Designing an antibody against a Bacillaceae head-tail connector protein

A tryptophan ends the target sequence, offering a broad aromatic ring just beyond a helix of leucines and lysines. The target is a head-tail connector protein from Bacillaceae, possibly one domain of it, and the binder is an antibody Fv. All structures and changes in binding here are computed rather than measured.

Target sequence: MKDDLLTLCKRQLRFEIDESDQDEDLNFLIESTKEELIKSGVEDDESKMYKRLVVLMVQKAYEGEETPKNLDKSIQALILKLKSW

Starting design: VH: DVQLQESGPSLVKPSQTLSLTCSVTGDSISGQVWSWIRKFPGNRLEYMGYVTDDGSTAYNPSLKSRISITRDTSKNQYYLDLNSVTTEDTATYYCANPSRKYWGQGTLVTVSA VL: DIVLTQSPATLSVTPGNSVSLSCRASQSDEDFLHWYQQKSHESPRLLIKYVDTLVSGIPSRFRGRGRGTRFRLSINSVETEDFGMYFCQQIYDNTATFGGGTKLEIK

Predicted structure:
């Protein structure tokens, strides 16, 4: 069963799925992340790897300076792989 | 439409350097990742390596001491240099951006005395 | 070093029948496995990315599955245009490895 990006982002950020207080902010981050990825040469191919990349980038944008140090490395590795392969 | 075309010698002597150019038309090579792949006689494929927009490279470990991939964004070209070739380097060489499904038509390079 | 072992080396099939091609990796914790087709005198063509994601424009008779170190490509009701070489590819340590290939030929 495949979940949409909003649900995946909520799960990653540990929000309750039926809680909607952050939905507008998360959807904005999701769409702005997709636009950023298009400009970087990564298109939405509907793959699980693209979804994982969006979720991590939304987490980084949402958490800001509290972001785990290795998250940036994971994001850059995925961007490179999705651009290469 | 994006097109990739390999150019370079079709015959190289052992111990010399094999040098190929990939010319890209219809899109800029900036902001993308560009690869070299080769097909040996007997239909085996080998991924050779890539170069990124900022000049970073990654190479197949089997080639790492002999391979160099570079680019020139002003000419919209990127390059393969493979040093110290032997007859085992005889192959059809492709330039490619697999993630965007762009491939050259391939060029056969024969390494022979 | 990652080694991809494809089997069988050659697979003979009558058009209309279905086939399954095997790819086994010596090591993998991630689903960065792709499938390519290469017909005679053509460049390689990406069929499946990330184990099971069908590339846009590829017929739905192609299907990928697997996890861990064992992967399969299925072709339901093989058509005459499907004959050729099939390669799995795994991305590891910012490079890639191809399997040795399976030749799909007419029976």
């Amino acid at each position: 069963m495949k979940d949409d990006l909003l649900t995946l982002c909520k799960r990653q950020l540990r929000f309750e799925i039926d809680e909607s207080d952050q939905d507008e902010d998360l959807n904005f981050l999701i769409e702005s992340t997709k636009e950023e990825l298009i400009k970087s040469g990564v298109e939405d191919d509907e793959s699980k790897m693209y979804k994982r990349l969006v979720v991590l980038m939304v987490q980084k944008a949402y958490e800001g300076e509290e972001t785990p140090k290795n998250l940036d490395k994971s994001i850059q590795a995925l961007i490179l792989k999705l651009k290469s392969w | 439409d994006v097109q990739l075309q390999e150019s370079g010698p079709s015959l190289v002597k052992p111990s010399q350097t094999l040098s190929l150019t990939c010319s890209v038309t219809g899109d800029s090579i900036s902001g993308q990742v560009w690869s070299w792949i080769r097909k040996f006689p007997g239909n085996r494929l080998e991924y050779m390596g890539y170069v990124t927009d900022d000049g970073s490279t990654a190479y197949n470990p089997s080639l790492k001491s002999r391979i160099s991939i570079t680019r020139d964004t002003s000419k919209n070209q990127y390059y393969l240099d493979l040093n110290s070739v032997t007859t085992e380097d005889t192959a059809t060489y492709y330039c490619a951006n697999p993630s965007r499904k762009y491939w050259g038509q391939g060029t056969l390079v024969t390494v022979s005395a | 070093d990652i080694v991809l072992t494809q089997s069988p080396a050659t697979l003979s099939v009558t058009p209309g029948n279905s086939v399954s091609l095997s790819c086994r990796a010596s090591q993998s914790d991630e689903d960065f496995l792709h499938w390519y087709q290469q017909k005679s005198h053509e460049s390689p063509r990406l069929l499946i990315k990330y184990v099971d994601t069908l590339v846009s424009g590829i017929p739905s008779r192609f299907r990928g599955r697997g996890r861990g170190t064992r992967f399969r490509l299925s072709i339901n009701s093989v058509e005459t245009e499907d004959f050729g070489m099939y390669f799995c590819q795994q991305i590891y340590d910012n490079t890639a490895t191809f399997g040795g290939g399976t030749k799909l030929e007419i029976k």

H: and L: mark the binder's heavy and light chains, each numbered sequentially; unprefixed residues belong to the target. The starting model meets Trp85, the helix from Leu78 to Lys83, and the stretch from Glu43 to Met49. Each mutant is made from, and compared with, the best design so far.

1. Problem: State how L:Ala96Val alters the interaction with the target. Solution: The predicted interaction is enhanced. This CDR-L3 alanine makes no steady contact, whereas valine packs against Trp85. Its extra methyl groups probably fill space beside the ring. The replacement is carried forward.

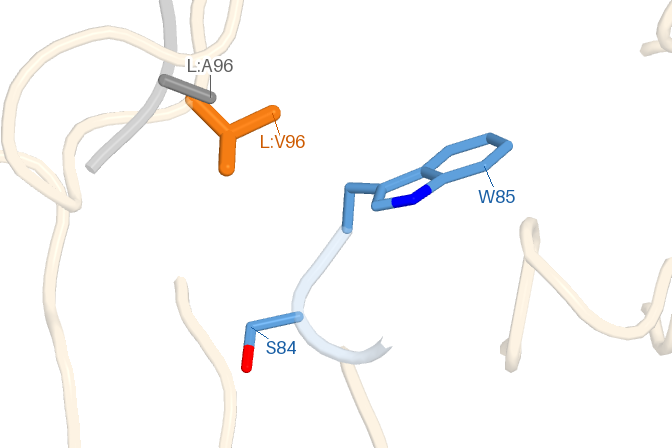
L:Ala96Val near Ser84 and Trp85, with the old side chain gray, the new one orange and target residues blue. Only one of the repeated predictions is pictured each time, with dashes for its possible hydrogen bonds; the discussion ignores those that don't recur across predictions.

2. Problem: Is H:Arg100Tyr/L:His34Trp a gain or a loss for binding? Solution: Seemingly a large loss, with no reliable modelled pose. H:Arg100 in CDR-H3 forms a salt bridge with Glu43, and L:His34 in CDR-L1 rests against Trp85. Lost charge or added bulk could be responsible. Neither replacement is kept.

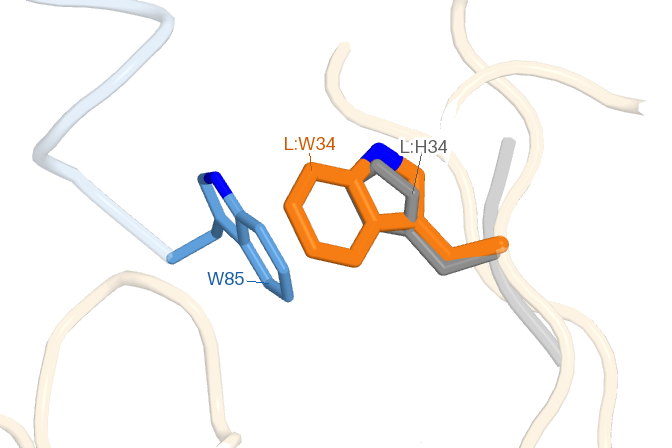
L:His34Trp near Trp85, laid onto the earlier pose.

3. Problem: Does L:Glu30Asp/L:Phe32Leu hold the target as well as before? Solution: No, far less well in the prediction, and its placement is uncertain. In CDR-L1, the glutamate pairs with Lys81, while the phenylalanine covers Met49, Leu78 and Lys81. Both replacements shorten the reach, which may matter at either position. Both are dropped.

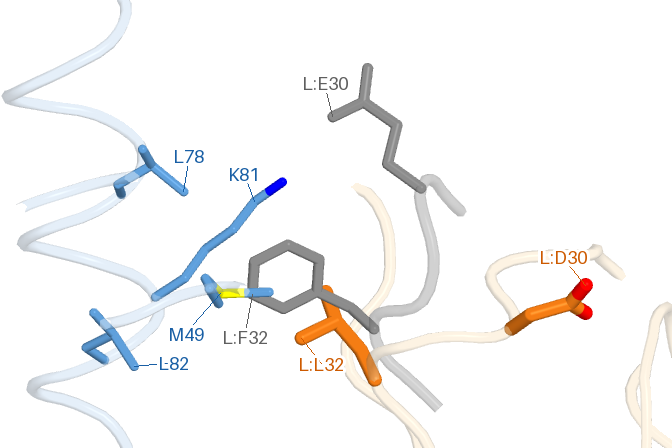
L:Glu30Asp/L:Phe32Leu with Met49, Leu78, Lys81 and Leu82.

4. Problem: State how L:Tyr50Asn alters the interaction. Solution: The predicted interaction is greatly diminished, and no dependable pose emerges. This CDR-L2 tyrosine lies against Ser47, Met49 and Leu82. Small, polar asparagine presumably cannot cover that partly greasy surface, and tyrosine stays.

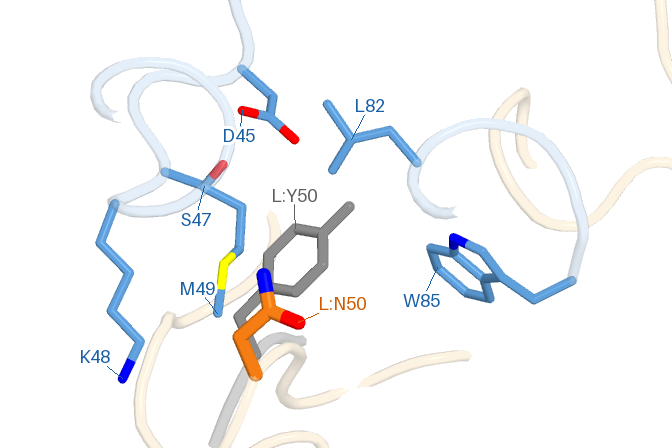
L:Tyr50Asn near Ser47, Met49 and Leu82, laid onto the earlier pose.

5. Problem: Would you call L:Tyr50Arg a gain or a loss? Solution: A large predicted loss, again without a trustworthy pose. Arginine is long but flexible and charged, so length alone apparently cannot replace a ring against Met49 and Leu82. It is discarded.

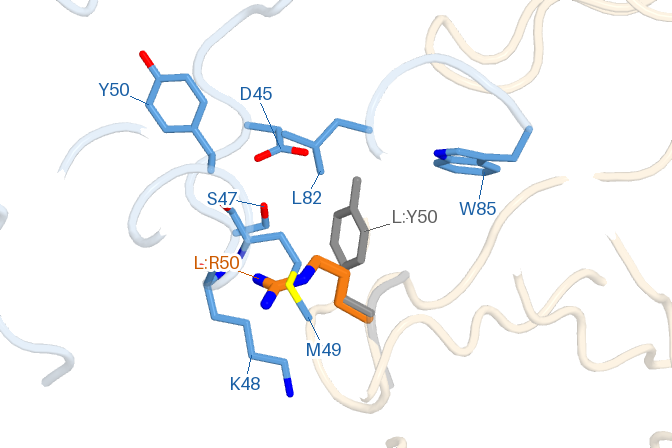
L:Tyr50Arg near Ser47, Lys48, Met49 and Leu82, laid onto the earlier pose.

6. Problem: Does H:Arg100His/L:Gln89Met grip as well as before? Solution: No, the computed grip is much weaker and the pose unresolved. Histidine, shorter and mostly neutral, is unlikely to preserve the Glu43 salt bridge. L:Gln89 in CDR-L3 only grazes Trp85, but methionine's effect there cannot be separated out. Neither is kept.

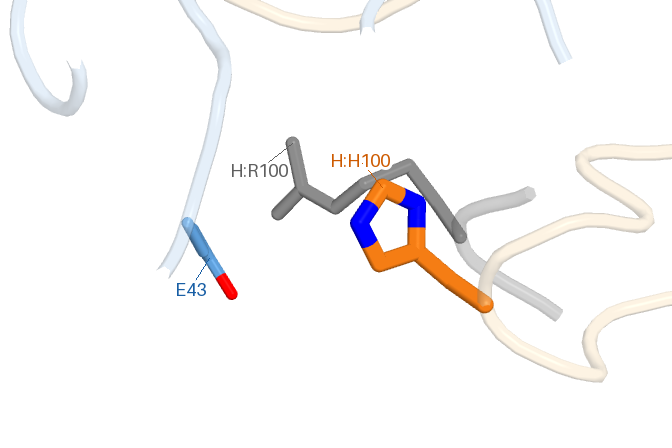
H:Arg100His with Glu43.

7. Problem: State the effect of L:Tyr50Ser on the interaction. Solution: It is predicted to be sharply diminished, with no settled pose. Serine offers a hydroxyl but no ring, again suggesting that Met49 and Leu82 need a broad packing surface. Tyrosine remains.

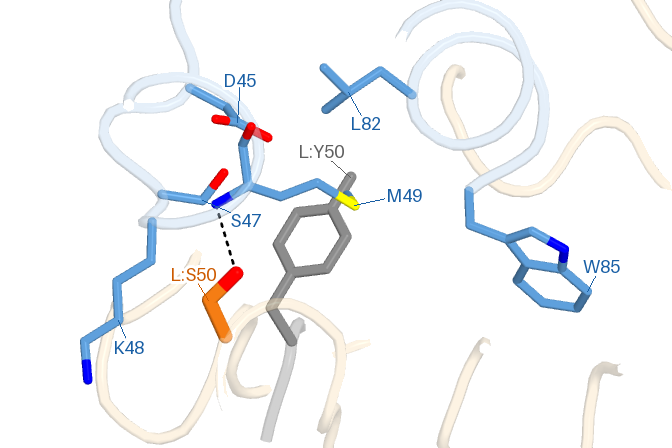
L:Tyr50Ser with Ser47, Met49, Leu82 and Trp85.

8. Problem: Is H:Tyr50Phe/L:Tyr50Asn a gain or a loss? Solution: Seemingly a large loss; the model cannot place it reliably. H:Tyr50 in CDR-H2 touches Ser84, and phenylalanine removes only its hydroxyl. Since L:Tyr50Asn fares very badly alone, this mutant says little about the heavy-chain replacement. Both are dropped.

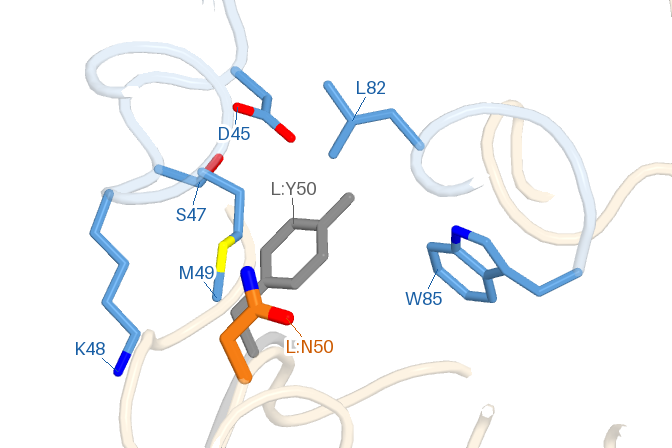
L:Tyr50Asn near Ser47, Met49 and Leu82, laid onto the earlier pose.

9. Problem: Does H:Ser99Tyr hold on as well as before? Solution: No, its predicted hold is far poorer and its pose doubtful. The small CDR-H3 serine sits against Trp85, where a tyrosine ring probably finds too little room. It is not adopted.

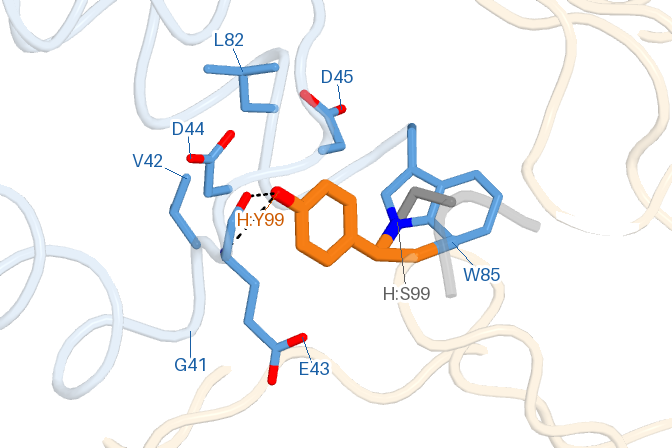
H:Ser99Tyr with Gly41 through Asp45, Leu82 and Trp85.

10. Problem: State how L:Ile91Pro alters the interaction. Solution: The computed interaction is greatly diminished, without a credible pose. Isoleucine presents a branched hydrocarbon to Trp85. Proline reaches less far and constrains the backbone, possibly distorting CDR-L3. Isoleucine stays.

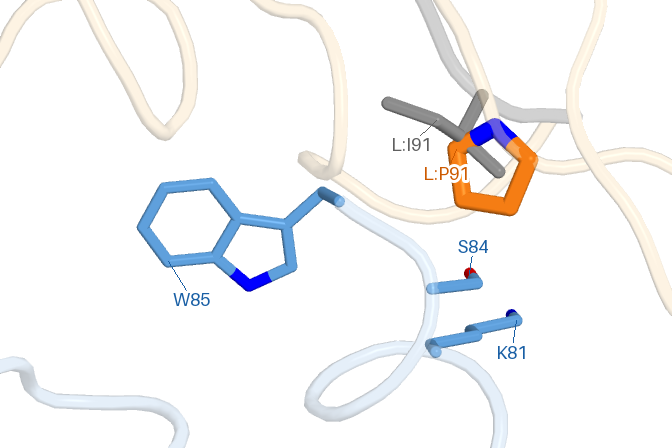
L:Ile91Pro with Lys81, Ser84 and Trp85.

11. Problem: In your view, is L:Asp52Val a gain or a loss? Solution: A large predicted loss, leaving the pose uncertain. This CDR-L2 aspartate forms a salt bridge with Lys48, which uncharged valine cannot supply. That likely explains the result, and aspartate stays.

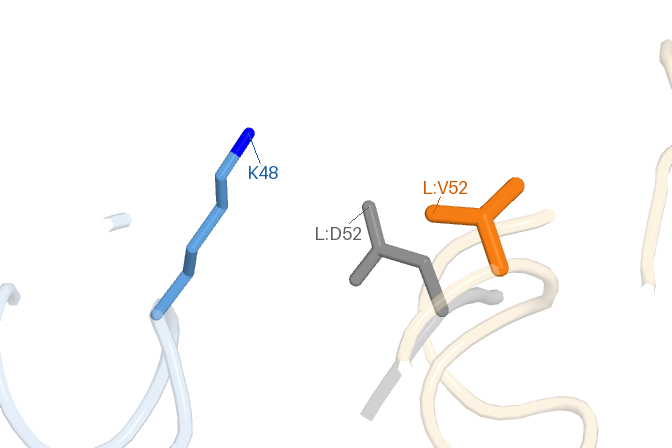
L:Asp52Val with Lys48.

12. Problem: Does L:Asp29Gly retain the target as well as before? Solution: No, predicted binding is much poorer, with no convincing pose. This CDR-L1 aspartate has no steady target contact at this stage, so contacts do not explain the result. Glycine may loosen the loop, and it is discarded.

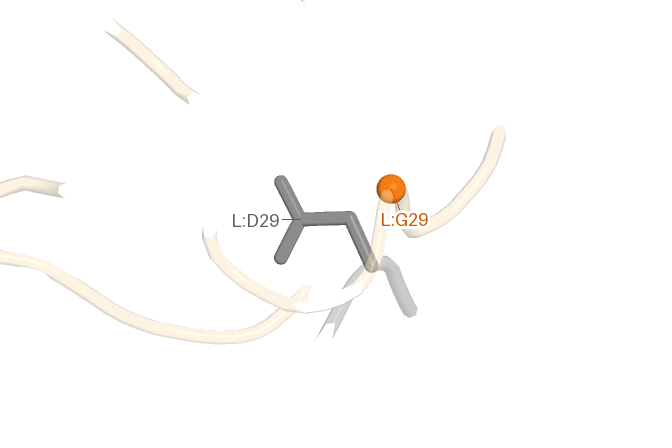
L:Asp29Gly, with no target residue close enough to draw.

13. Problem: State how H:Gly31Thr/H:Pro98Asp alters the interaction. Solution: The predicted interaction is greatly diminished and the pose unclear. H:Gly31 in CDR-H1 hydrogen-bonds to Lys83 through its backbone, and H:Pro98 in CDR-H3 packs against Trp85. A charge beside that ring may be costly, but neither replacement is tested alone. Both are dropped.

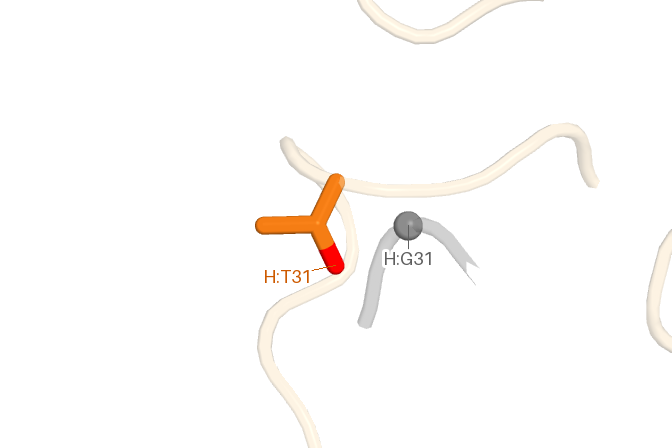
H:Gly31Thr, with no target residue close enough to draw.

14. Problem: Is H:Tyr50Ser a gain or a loss? Solution: Seemingly neither; the prediction is about even. Serine gives up tyrosine's contact with Ser84, and L:His34, L:Leu46 and L:Lys49 lose theirs with Trp85. Meanwhile H:Thr52 meets Leu80, H:Asp53 pairs with Lys83 and H:Ser99 touches Ser84, perhaps compensating. The best design so far is unchanged.

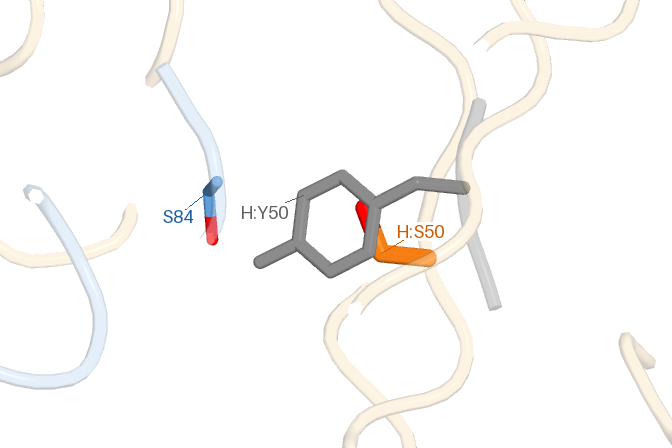
H:Tyr50Ser with Ser84.

15. Problem: Does H:Val33Phe/L:Tyr50Gly hold on as well as before? Solution: No, far less well by prediction, and no firm pose appears. Phenylalanine might crowd Lys83 and Ser84, where the CDR-H1 valine packs. Yet glycine strips away the L:Tyr50 ring, which could suffice to explain the loss. Neither is kept.

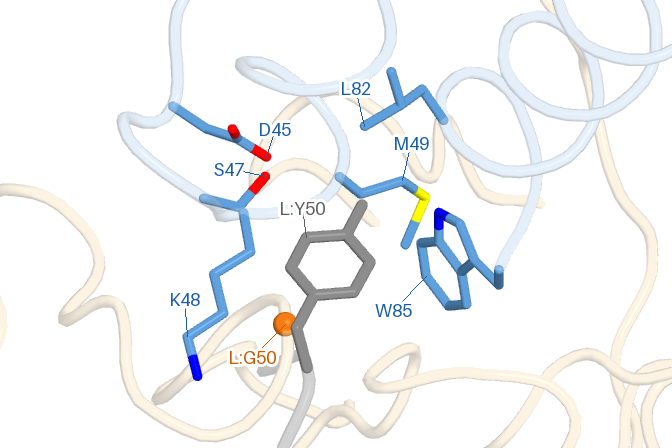
L:Tyr50Gly with Ser47, Met49, Leu82 and Trp85.

16. Problem: State how H:Gly31Gln alters the interaction. Solution: The predicted interaction is enhanced. The backbone hydrogen bond to Lys83 persists, and framework residue H:Tyr47 gains one to the backbone of Trp85. Glutamine adds no steady contact itself, so the benefit may be indirect, perhaps through a steadier CDR-H1. It is carried forward.

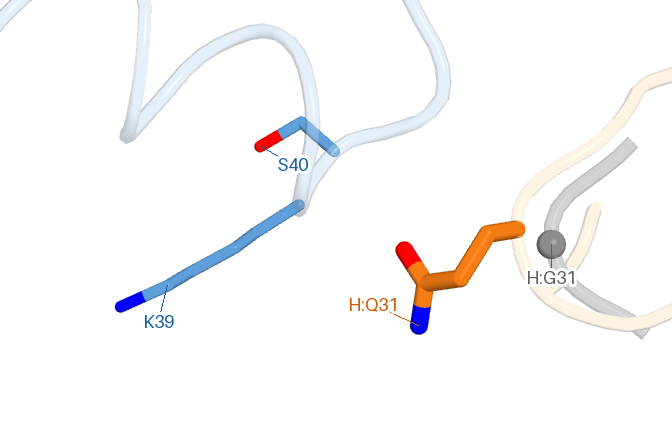
H:Gly31Gln with Lys39 and Ser40.

17. Problem: Would you judge H:Ser99Ala/L:Thr53Glu a gain or a loss? Solution: A gain, the prediction says. Alanine stays compact against Trp85 and also touches Lys83. In CDR-L2, where threonine has no steady contact, the longer glutamate lies against Ser47 and Lys48 and hydrogen-bonds to the latter's backbone. H:Gln32 and L:Lys49 gain hydrogen bonds to the backbones of Gly41 and Asp45, respectively, while Leu82 packing passes from L:Tyr50 to L:Phe32. Both replacements are carried forward, though their contributions cannot be separated.

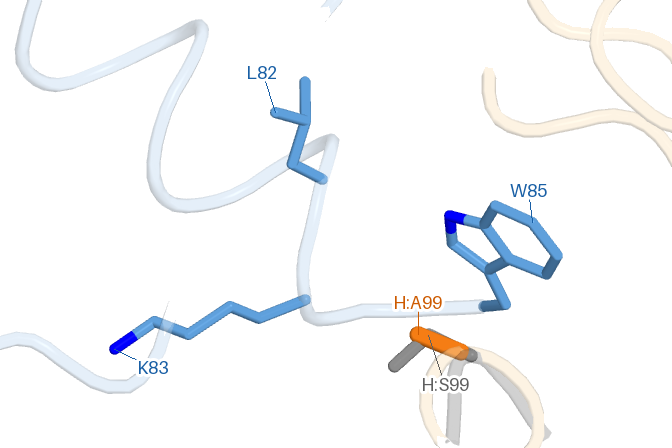
H:Ser99Ala with Leu82, Lys83 and Trp85.

18. Problem: Does H:Val33Thr hold the target as well as before? Solution: No, its predicted hold is far weaker. Threonine still touches Lys83 and hydrogen-bonds to its backbone, but leaves Ser84. H:Asp53 pairs with Lys83, and L:Ile91 and L:Val96 reach Ser84. However, the hydrogen bonds from H:Gln31 to Lys83 and H:Gln32 to Gly41 disappear, as does H:Ala99's packing on Lys83. Trading a methyl for a hydroxyl seemingly shifts the fit, and valine stays.

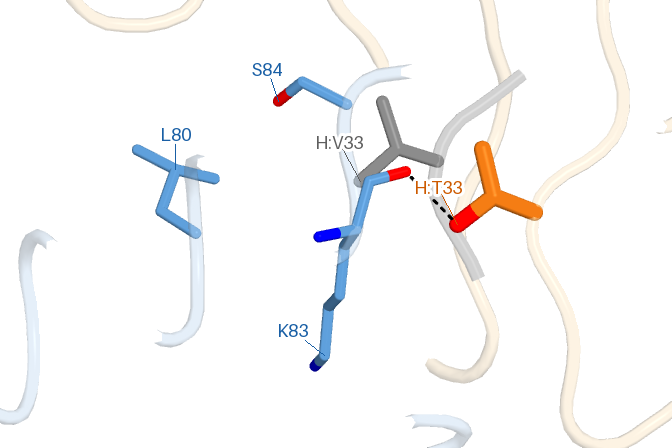
H:Val33Thr with Leu80, Lys83 and Ser84.

The best design overall is mutant 17, carrying H:Gly31Gln/H:Ser99Ala/L:Thr53Glu/L:Ala96Val. Its modelled interface is confident, and it is predicted to bind far better than the starting design.

Final design: VH: DVQLQESGPSLVKPSQTLSLTCSVTGDSISQQVWSWIRKFPGNRLEYMGYVTDDGSTAYNPSLKSRISITRDTSKNQYYLDLNSVTTEDTATYYCANPARKYWGQGTLVTVSA VL: DIVLTQSPATLSVTPGNSVSLSCRASQSDEDFLHWYQQKSHESPRLLIKYVDELVSGIPSRFRGRGRGTRFRLSINSVETEDFGMYFCQQIYDNTVTFGGGTKLEIK

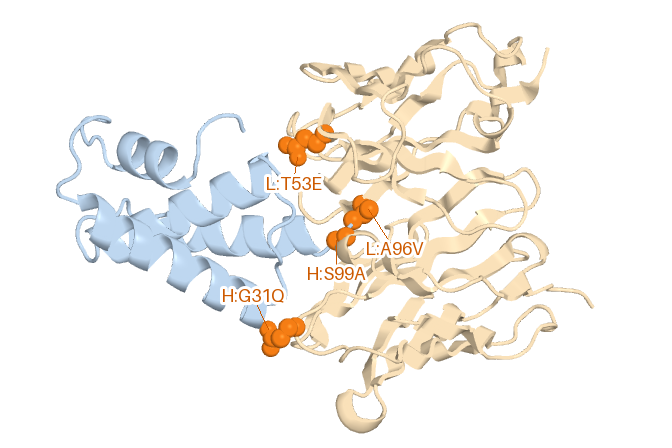
The final complex, with the target pale blue, the binder pale orange and side chains that differ from the start as orange spheres.

The predictions favor a close-fitting pocket around Trp85, lined by H:Tyr47, H:Pro98, L:His34 and L:Ile91, with valine at L:96 and a small side chain at H:99. They favor aromatic cover for the patch around Met49, from L:Tyr50 and L:Phe32, and nonpolar valine at H:33 against Lys83 and Ser84. Glutamine suits H:31, while H:50 tolerates losing its ring.

Around this core, the favored model matches charges: L:Asp31 and L:Asp52 with Lys48, L:Asp29 with Lys81, L:Lys49 with Asp45, and H:Arg100 with Glu43. L:Glu53 adds a hydrogen bond to the Lys48 backbone.

The predictions argue against removing the L:Tyr50 ring or the acids at L:29 and L:52, and against bulk at H:99, proline at L:91 or threonine at H:33. Replacing H:Arg100 or L:Phe32 also looks risky, although that evidence comes only from double mutants.